User: The target is an ester cyclase from Aureivirga, possibly just one domain of it: MASKKLEIVKSLVEEVFVKDNPDYMNEICTDDMESHFIIDELDKHDVDGIKTLNAILNQCFSNLKVEIEELFGEKDKVVLVLKFSGTHDKECFLGMKPKGKKIEFLTYDVFYFRKNLISFNRGITDVIHKLDMLE

The starting antibody Fv, numbered sequentially along each chain, is: VH: EVQLVESGGGLVQPGGSLRLSCAASGFYLQLASIHWVRQAPGKGLEWVASISYYERKTYYADSVKGRFTISADTSKNTAYLQMNSLRAEDTAVYYCARRRNYSLDYWGQGTLVTVSS VL: DIQMTQSPSSLSASVGDRVTITCRASQRVKRYRRLAWYQQKPGKAPKLLIYSASRLQSGVPSRFSGSRSGTDFTLTISSLQPEDFATYYCQQIDDDDIATFGQGTKVEIK

Predicted complex (target, then binder):
């Protein structure tokens, strides 16, 4: 049970962020999935939320890479910590002008499962803090 | 908290132009989709245009295509509706609204546009 | 394009009545989470009541509910209150961020 859910979340990272296949979310989420990924102001809080996040990050940052820092779970919960790295050299991000600097930031997410499908997630990020440090 | 404030409405002659503004606060326009919806006197709601800044996409109702242009300035957190070649049937209260979860969860107060000789 | 047809166009009901308004899509809505209901009082902007066909917007009284059956979407007011006098609109947004509204249903309280 827990190992299957860990593999689902691991595949999420690979398919969405590495292979740029965000439609994979449709295969691993419940129909009523509610999503609160790392930036609460995103306008989509369903399975399409990660497509929105991925689009915004790639519009702002070049050479975006993702690594799993932590992945563990118990029962119907999985914790995922991702490290993103890239260069802020494209568009302004939340009012912060690009200065061509390299950046690393973390995202912290908890995924909640109904059986072997993700039904809910919430997360936070330090990206705004990390961008402020580059000013 | 979340607020949208329209401005720029008024009286204009047919064939004239107006630019409406939609000033947003309490959220980042960069992360959002803004819609313009109008309501002619005594009539129902009619969708006019939308902009999704992060998707680089704009869409228009057939009735305004080629005459209206929606845009956004994320540094001012403001969306705009440029209305050209105005006609009497464009007379309406114009609302801007934020899309969230495929619905319009916050609306401005509206600004009246009257197209009349 | 998807057309949204509301019924009835108007109705009169007493305080405490159960009121049902139906909206029918001309084609199957690809995902039910793209259907919303709005309340509009005279001289005011519309207010979101229900999103994703059945989810209640924050701050909206629990007497309002939404449901779906195929291409039929229903707004229900379980016990009509005096402040519920308004016009109600259904709406969907398609994959191209194009919104389509129903014609509206005027609810009069007598």
């Amino acid at each position: 049970m827990a190992s299957k859910k860990l593999e689902i979340v691991k595949s999420l990272v690979e398919e969405v962020f590495v292979k740029d296949n965000p439609d994979y979310m449709n295969e691993i989420c419940t129909d009523d999935m509610e999503s609160h990924f790392i930036i609460d102001e995103l306008d989509k809080h369903d399975v399409d939320g990660i497509k929105t996040l991925n689009a915004i990050l790639n519009q702002c940052f070049s050479n975006l890479k993702v690594e799993i820092e932590e992945l563990f779970g118990e029962k119907d919960k999985v914790v995922l910590v991702l490290k993103f790295s890239g260069t802020h050299d494209k568009e302004c991000f939340l009012g912060m002008k690009p200065k061509g600097k390299k950046i690393e930031f973390l995202t912290y997410d908890v995924f909640y499962f109904r059986k072997n499908l993700i039904s809910f997630n919430r997360g936070i990020t330090d990206v705004i803090h990390k961008l402020d440090m580059l000013e | 908290e979340v607020q949208l404030v329209e401005s720029g409405g008024g009286l204009v002659q047919p064939g004239g132009s107006l630019r409406l503004s939609c000033a947003a606060s309490g959220f980042y326009l960069q992360l959002a989709s803004i819609h313009w919806v109008r309501q002619a006197p005594g009539k129902g709601l009619e969708w006019v245009a939308s902009i999704s800044y992060y998707e680089r996409k704009t869409y228009y109702a057939d009735s305004v295509k080629g005459r209206f242009t929606i845009s956004a300035d994320t540094s001012k957190n403001t969306a705009y509706l440029q209305m050209n070649s105005l006609r009497a049937e464009d007379t309406a209260v114009y609302y801007c609204a934020r899309r969230r979860n495929y619905s319009l969860d916050y609306w401005g107060q509206g600004t009246l546009v009257t197209v009349s000789s | 394009d998807i057309q949204m047809t509301q019924s009835p166009s108007s109705l009169s009901a007493s305080v405490g009545d159960r009121v049902t308004i139906t909206c029918r899509a001309s084609q199957r809505v690809k995902r039910y989470r793209r259907l919303a209901w709005y309340q509009q009082k005279p001289g005011k902007a519309p207010k979101l009541l229900i999103y994703s066909a059945s989810r209640l917007q924050s701050g909206v009284p629990s007497r309002f509910s939404g449901s779906r059956s195929g291409t039929d979407f229903t707004l229900t007011i379980s016990s009509l209150q005096p402040e519920d006098f308004a016009t109600y609109y259904c709406q969907q947004i398609d994959d191209d961020d194009i919104a389509t509204f129903g014609q509206g249903t005027k609810v009069e309280i007598k």

All structures and binding effects here are computed rather than measured.

What does heavy-chain R99E do?

Expert: This candidate is predicted to bind far worse, with no reliable placement on the target. R99, in CDR-H3, forms a salt bridge with target D43, and glutamate probably turns that attraction into repulsion. The starting design remains the reference.

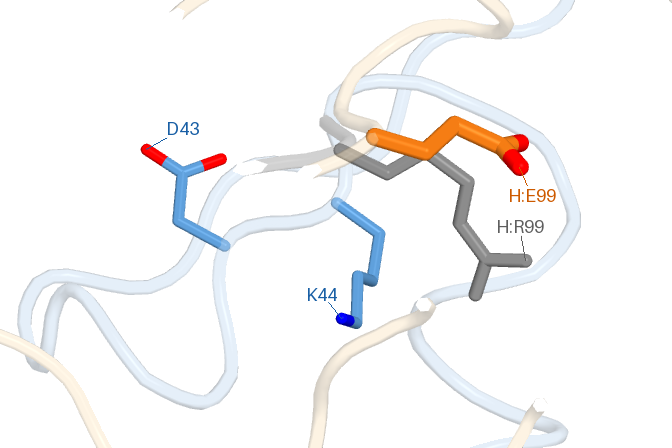
Heavy-chain R99E beside target D43 and K44, with the old side chain gray, the new one orange and target residues blue. Only one of the repeated predictions is pictured each time, with dashes for its possible hydrogen bonds; the discussion ignores those that don't recur across predictions.

User: And heavy-chain S33A, in CDR-H1?

Expert: It ranks higher and becomes the reference. Serine and alanine both only graze target D43, so the contacts leave the gain unexplained.

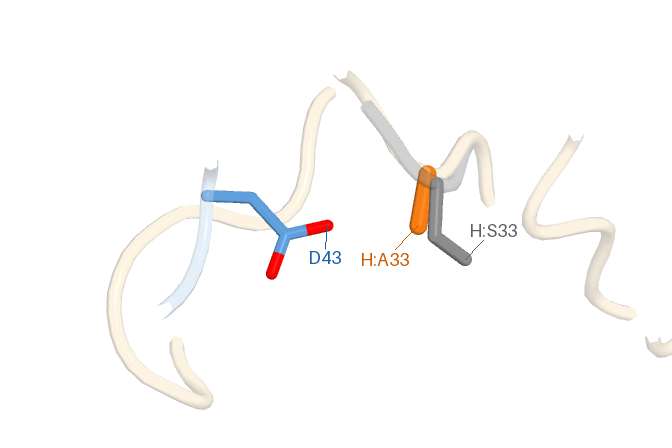
Heavy-chain S33A near target D43.

User: What about heavy-chain L31M/N101D?

Expert: Predicted binding is better, and both mutations carry forward. In CDR-H1, M31 still rests against target I56 and L94, but loses leucine's contacts with I39, L42 and the D43 backbone. In CDR-H3, D101 keeps asparagine's hydrogen bonds to target H45 and the D43 backbone. Aspartate may suit the neighboring histidine, but neither mutation can be credited alone.

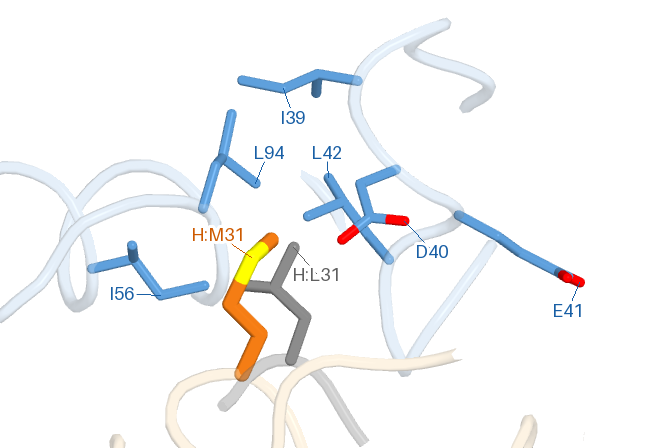
Heavy-chain L31M among target I39, L42, I56 and L94.

User: How does heavy-chain R99Q fare?

Expert: It ranks lower, so the reference stands. Glutamine only brushes target D43 and K44. It removes the like charge near K44 but also the salt bridge to D43, which appears to matter more.

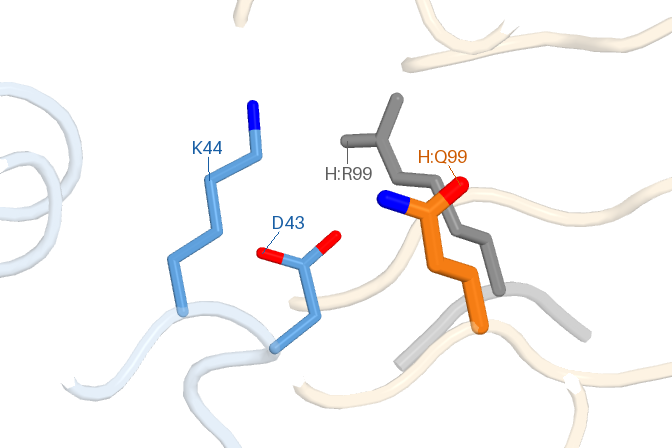
Heavy-chain R99Q with target D43 and K44.

User: What happens with heavy-chain D101E?

Expert: The candidate is predicted to bind much worse and is dropped. Glutamate retains the bonds to target D43 and H45, so the contacts do not explain the loss. Its extra methylene may strain the fit against this target loop.

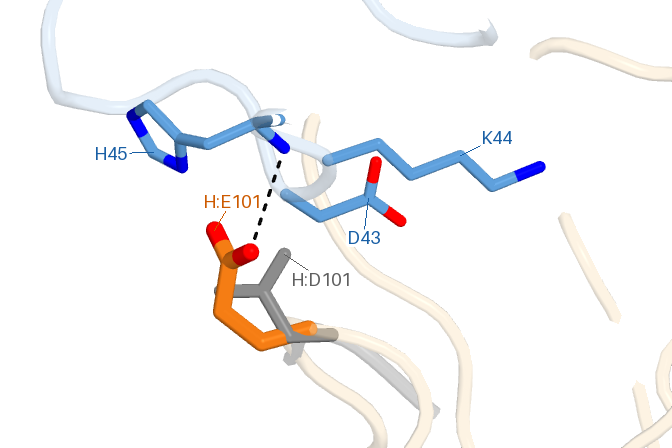
Heavy-chain D101E alongside target D43, K44 and H45.

User: And heavy-chain R99Q/R100Y?

Expert: The pair ranks far lower and is discarded, with no dependable bound structure. Besides giving up R99's salt bridge, it replaces R100, which lies against target L42 and D43. R99Q alone costs less, suggesting that tyrosine adds to the damage, perhaps by removing another positive charge beside an acidic loop.

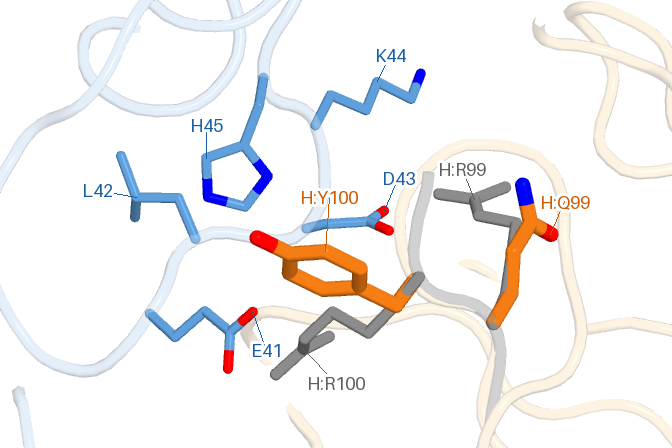
Heavy-chain R99Q/R100Y, overlaid on the reference pose, by target residues E41 to H45.

User: What does light-chain R55F do, in CDR-L2?

Expert: Predicted binding is worse, and arginine stays. It forms a salt bridge with target E34, whereas phenylalanine makes no lasting contact. A positive charge probably suits this spot better than an aromatic ring.

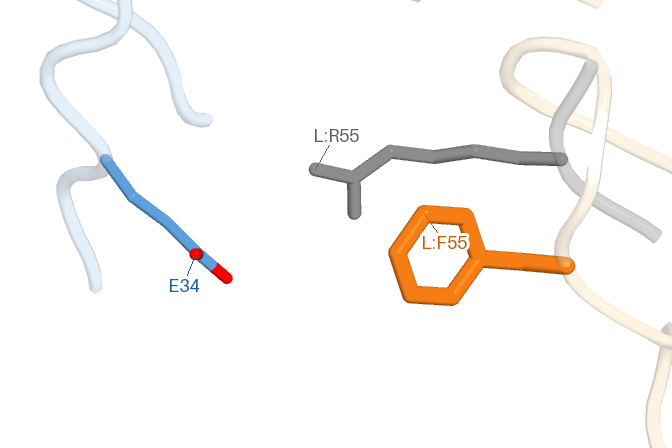
Light-chain R55F near target E34.

User: Suppose heavy-chain A32V is combined with light-chain Y32D/R34Y/R55K?

Expert: This candidate ranks higher and is the new reference. In CDR-L1, light-chain Y34 hydrogen-bonds to target D46, where arginine only skimmed D48. Light-chain position 32 has no steady contact before or after, and light-chain K55 keeps the charge but loses the E34 bridge.

Heavy-chain V32 now lightly touches target E41 and D43, while its neighbor M31 picks up I39, L42 and a backbone hydrogen bond with D43. Any of these changes could contribute.

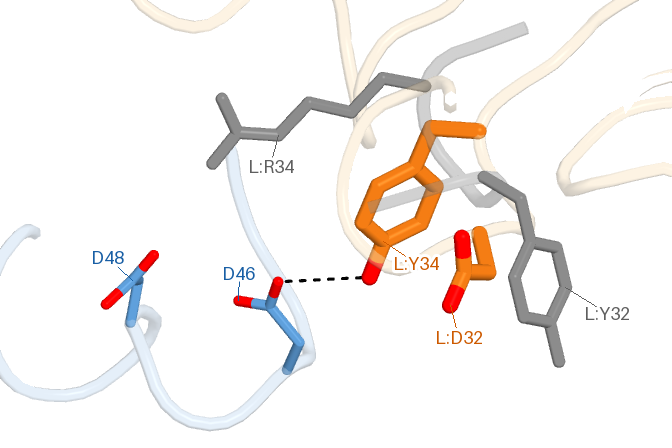
Light-chain Y32D/R34Y with target D46 and D48.

User: How about heavy-chain Y28R/Y102L?

Expert: It is predicted to bind far worse and is set aside. In CDR-H1, R28 preserves tyrosine's packing and hydrogen bond with target L94, exchanging G95 for E41. In CDR-H3, L102 loses tyrosine's packing against target K44 and D46 and its hydrogen bonds to D46 and D48. That makes Y102L the likelier cause, although it is not isolated.

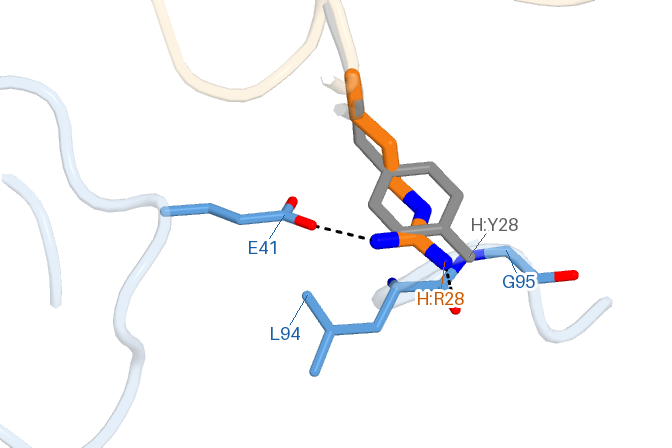
Heavy-chain Y28R among target E41, L94 and G95.

User: And heavy-chain Q30N?

Expert: The ranking is about the same, and the reference keeps Q30. Glutamine hydrogen-bonds to the backbone of target C92 and L94. The shorter asparagine holds C92 and trades L94 for Q59. Heavy-chain M31 loses some contacts while CDR-H2 gains others, so the changes may balance.

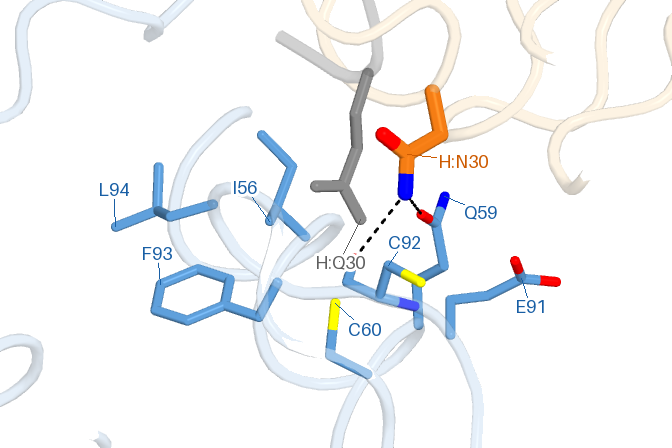
Heavy-chain Q30N near target Q59, C92 and L94.

User: What comes of heavy-chain Y53N/Y54Q/R99K/D101Y?

Expert: This candidate ranks much lower and is not kept. In CDR-H2, N53 loses tyrosine's hydrogen bond and packing with target E91. Q54 retains much of tyrosine's role but loses packing on target D43 and the hydrogen bond to T52. K99 touches target D43 without a salt bridge, and Y101 lies against target H45 without aspartate's hydrogen bonds. The penalty may be spread over these losses.

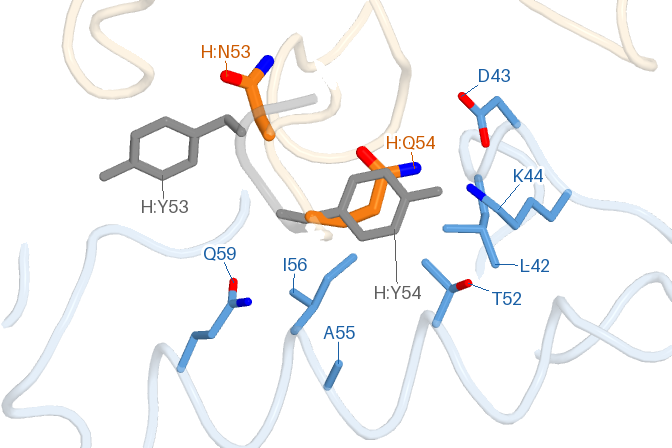
Heavy-chain Y53N/Y54Q facing target D43, T52, I56 and Q59.

User: What about heavy-chain Y54T/R98G with light-chain R31W/Y34L?

Expert: Binding is predicted to be far worse, with no credible pose, so the reference holds. The mutations remove heavy-chain Y54's ring from target D43, T52 and I56, light-chain R31's salt bridges to D46 and D48, and light-chain Y34's hydroxyl from D46. Heavy-chain R98 has no steady target contact, though glycine might loosen CDR-H3. Their separate effects are unknown.

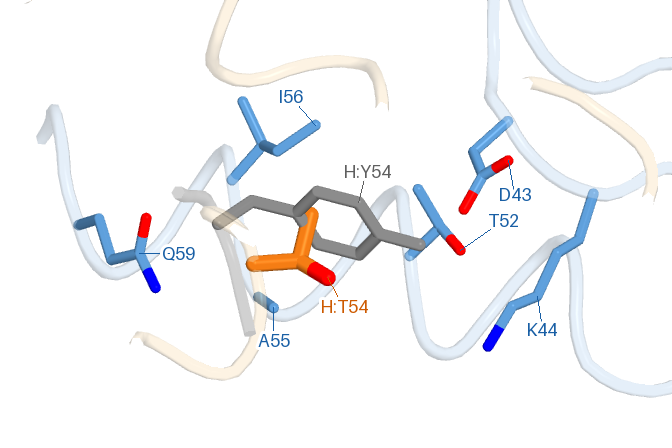
Heavy-chain Y54T, overlaid on the reference pose, near target D43, T52, I56 and Q59.

User: And heavy-chain Q30N/D105A?

Expert: It ranks roughly level with the reference, which stays. N30 again bonds to the backbone of target C92 but not L94. Heavy-chain position 105 has no steady contact as either residue. Since Q30N alone is also neutral, D105A seems to matter little.

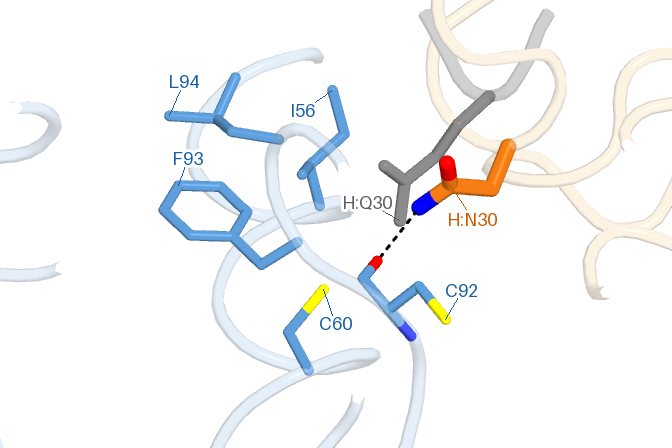
Heavy-chain Q30N beside target C92 and L94.

User: How does heavy-chain Y53F with light-chain Y34R do?

Expert: It is predicted to bind worse and is not adopted. Heavy-chain F53 sits against target Q59 and E91 and bonds to Q59 through its backbone, but lacks the hydroxyl that bonds to E91. Light-chain R34 replaces a hydrogen bond to target D46 with salt bridges to D46 and D48, while heavy-chain Y102 loses its hydrogen bond to D46. Either mutation could be responsible, and added salt bridges do not guarantee a higher rank.

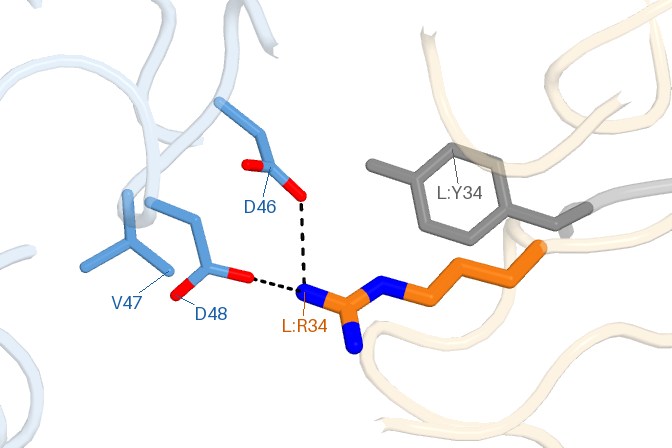
Light-chain Y34R by target D46, V47 and D48.

User: Which design is best overall?

Expert: The one carrying heavy-chain L31M/A32V/S33A/N101D and light-chain Y32D/R34Y/R55K. It is predicted to bind far better than the start, with a confidently modelled interface.

Its sequence is: VH: EVQLVESGGGLVQPGGSLRLSCAASGFYLQMVAIHWVRQAPGKGLEWVASISYYERKTYYADSVKGRFTISADTSKNTAYLQMNSLRAEDTAVYYCARRRDYSLDYWGQGTLVTVSS VL: DIQMTQSPSSLSASVGDRVTITCRASQRVKRDRYLAWYQQKPGKAPKLLIYSASKLQSGVPSRFSGSRSGTDFTLTISSLQPEDFATYYCQQIDDDDIATFGQGTKVEIK

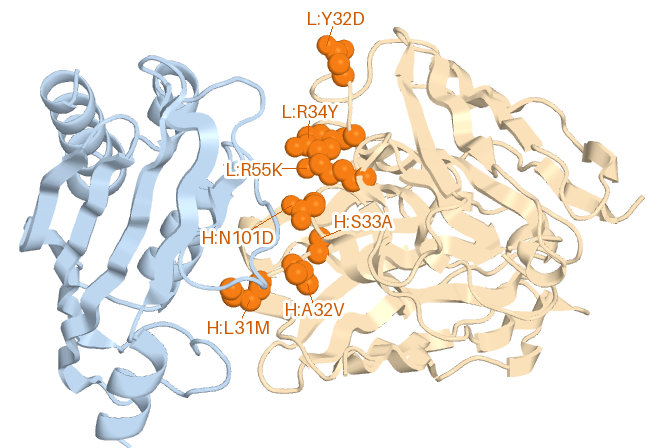
The final complex, with the target pale blue, the binder pale orange and side chains that differ from the start as orange spheres.

User: What does this target want from a binder?

Expert: The predictions favor a close fit to its acidic stretch from D40 to D48. The clearest preferences are heavy-chain R99, pairing with target D43, and the short heavy-chain D101 beside target H45. Mutations made in combination also point to keeping heavy-chain R100 on that loop, with heavy-chain Y102 and light-chain R31 and Y34 donating hydrogen bonds or charge around target D46 and D48.

Elsewhere, the models favor hydrophobic heavy-chain M31 against target I39, L42, I56 and L94, and heavy-chain tyrosines at 28, 53 and 54, combining ring packing with hydrogen bonds at target L94, E91 and D43/T52 respectively. Small, nonpolar alanine suits heavy-chain 33, and either amide serves at heavy-chain 30. Light-chain 55 appears to prefer a positive charge.

The predictions argue against neutralizing or reversing the charge at heavy-chain 99, lengthening heavy-chain 101, placing phenylalanine at light-chain 55, or replacing several polar interface contacts at once.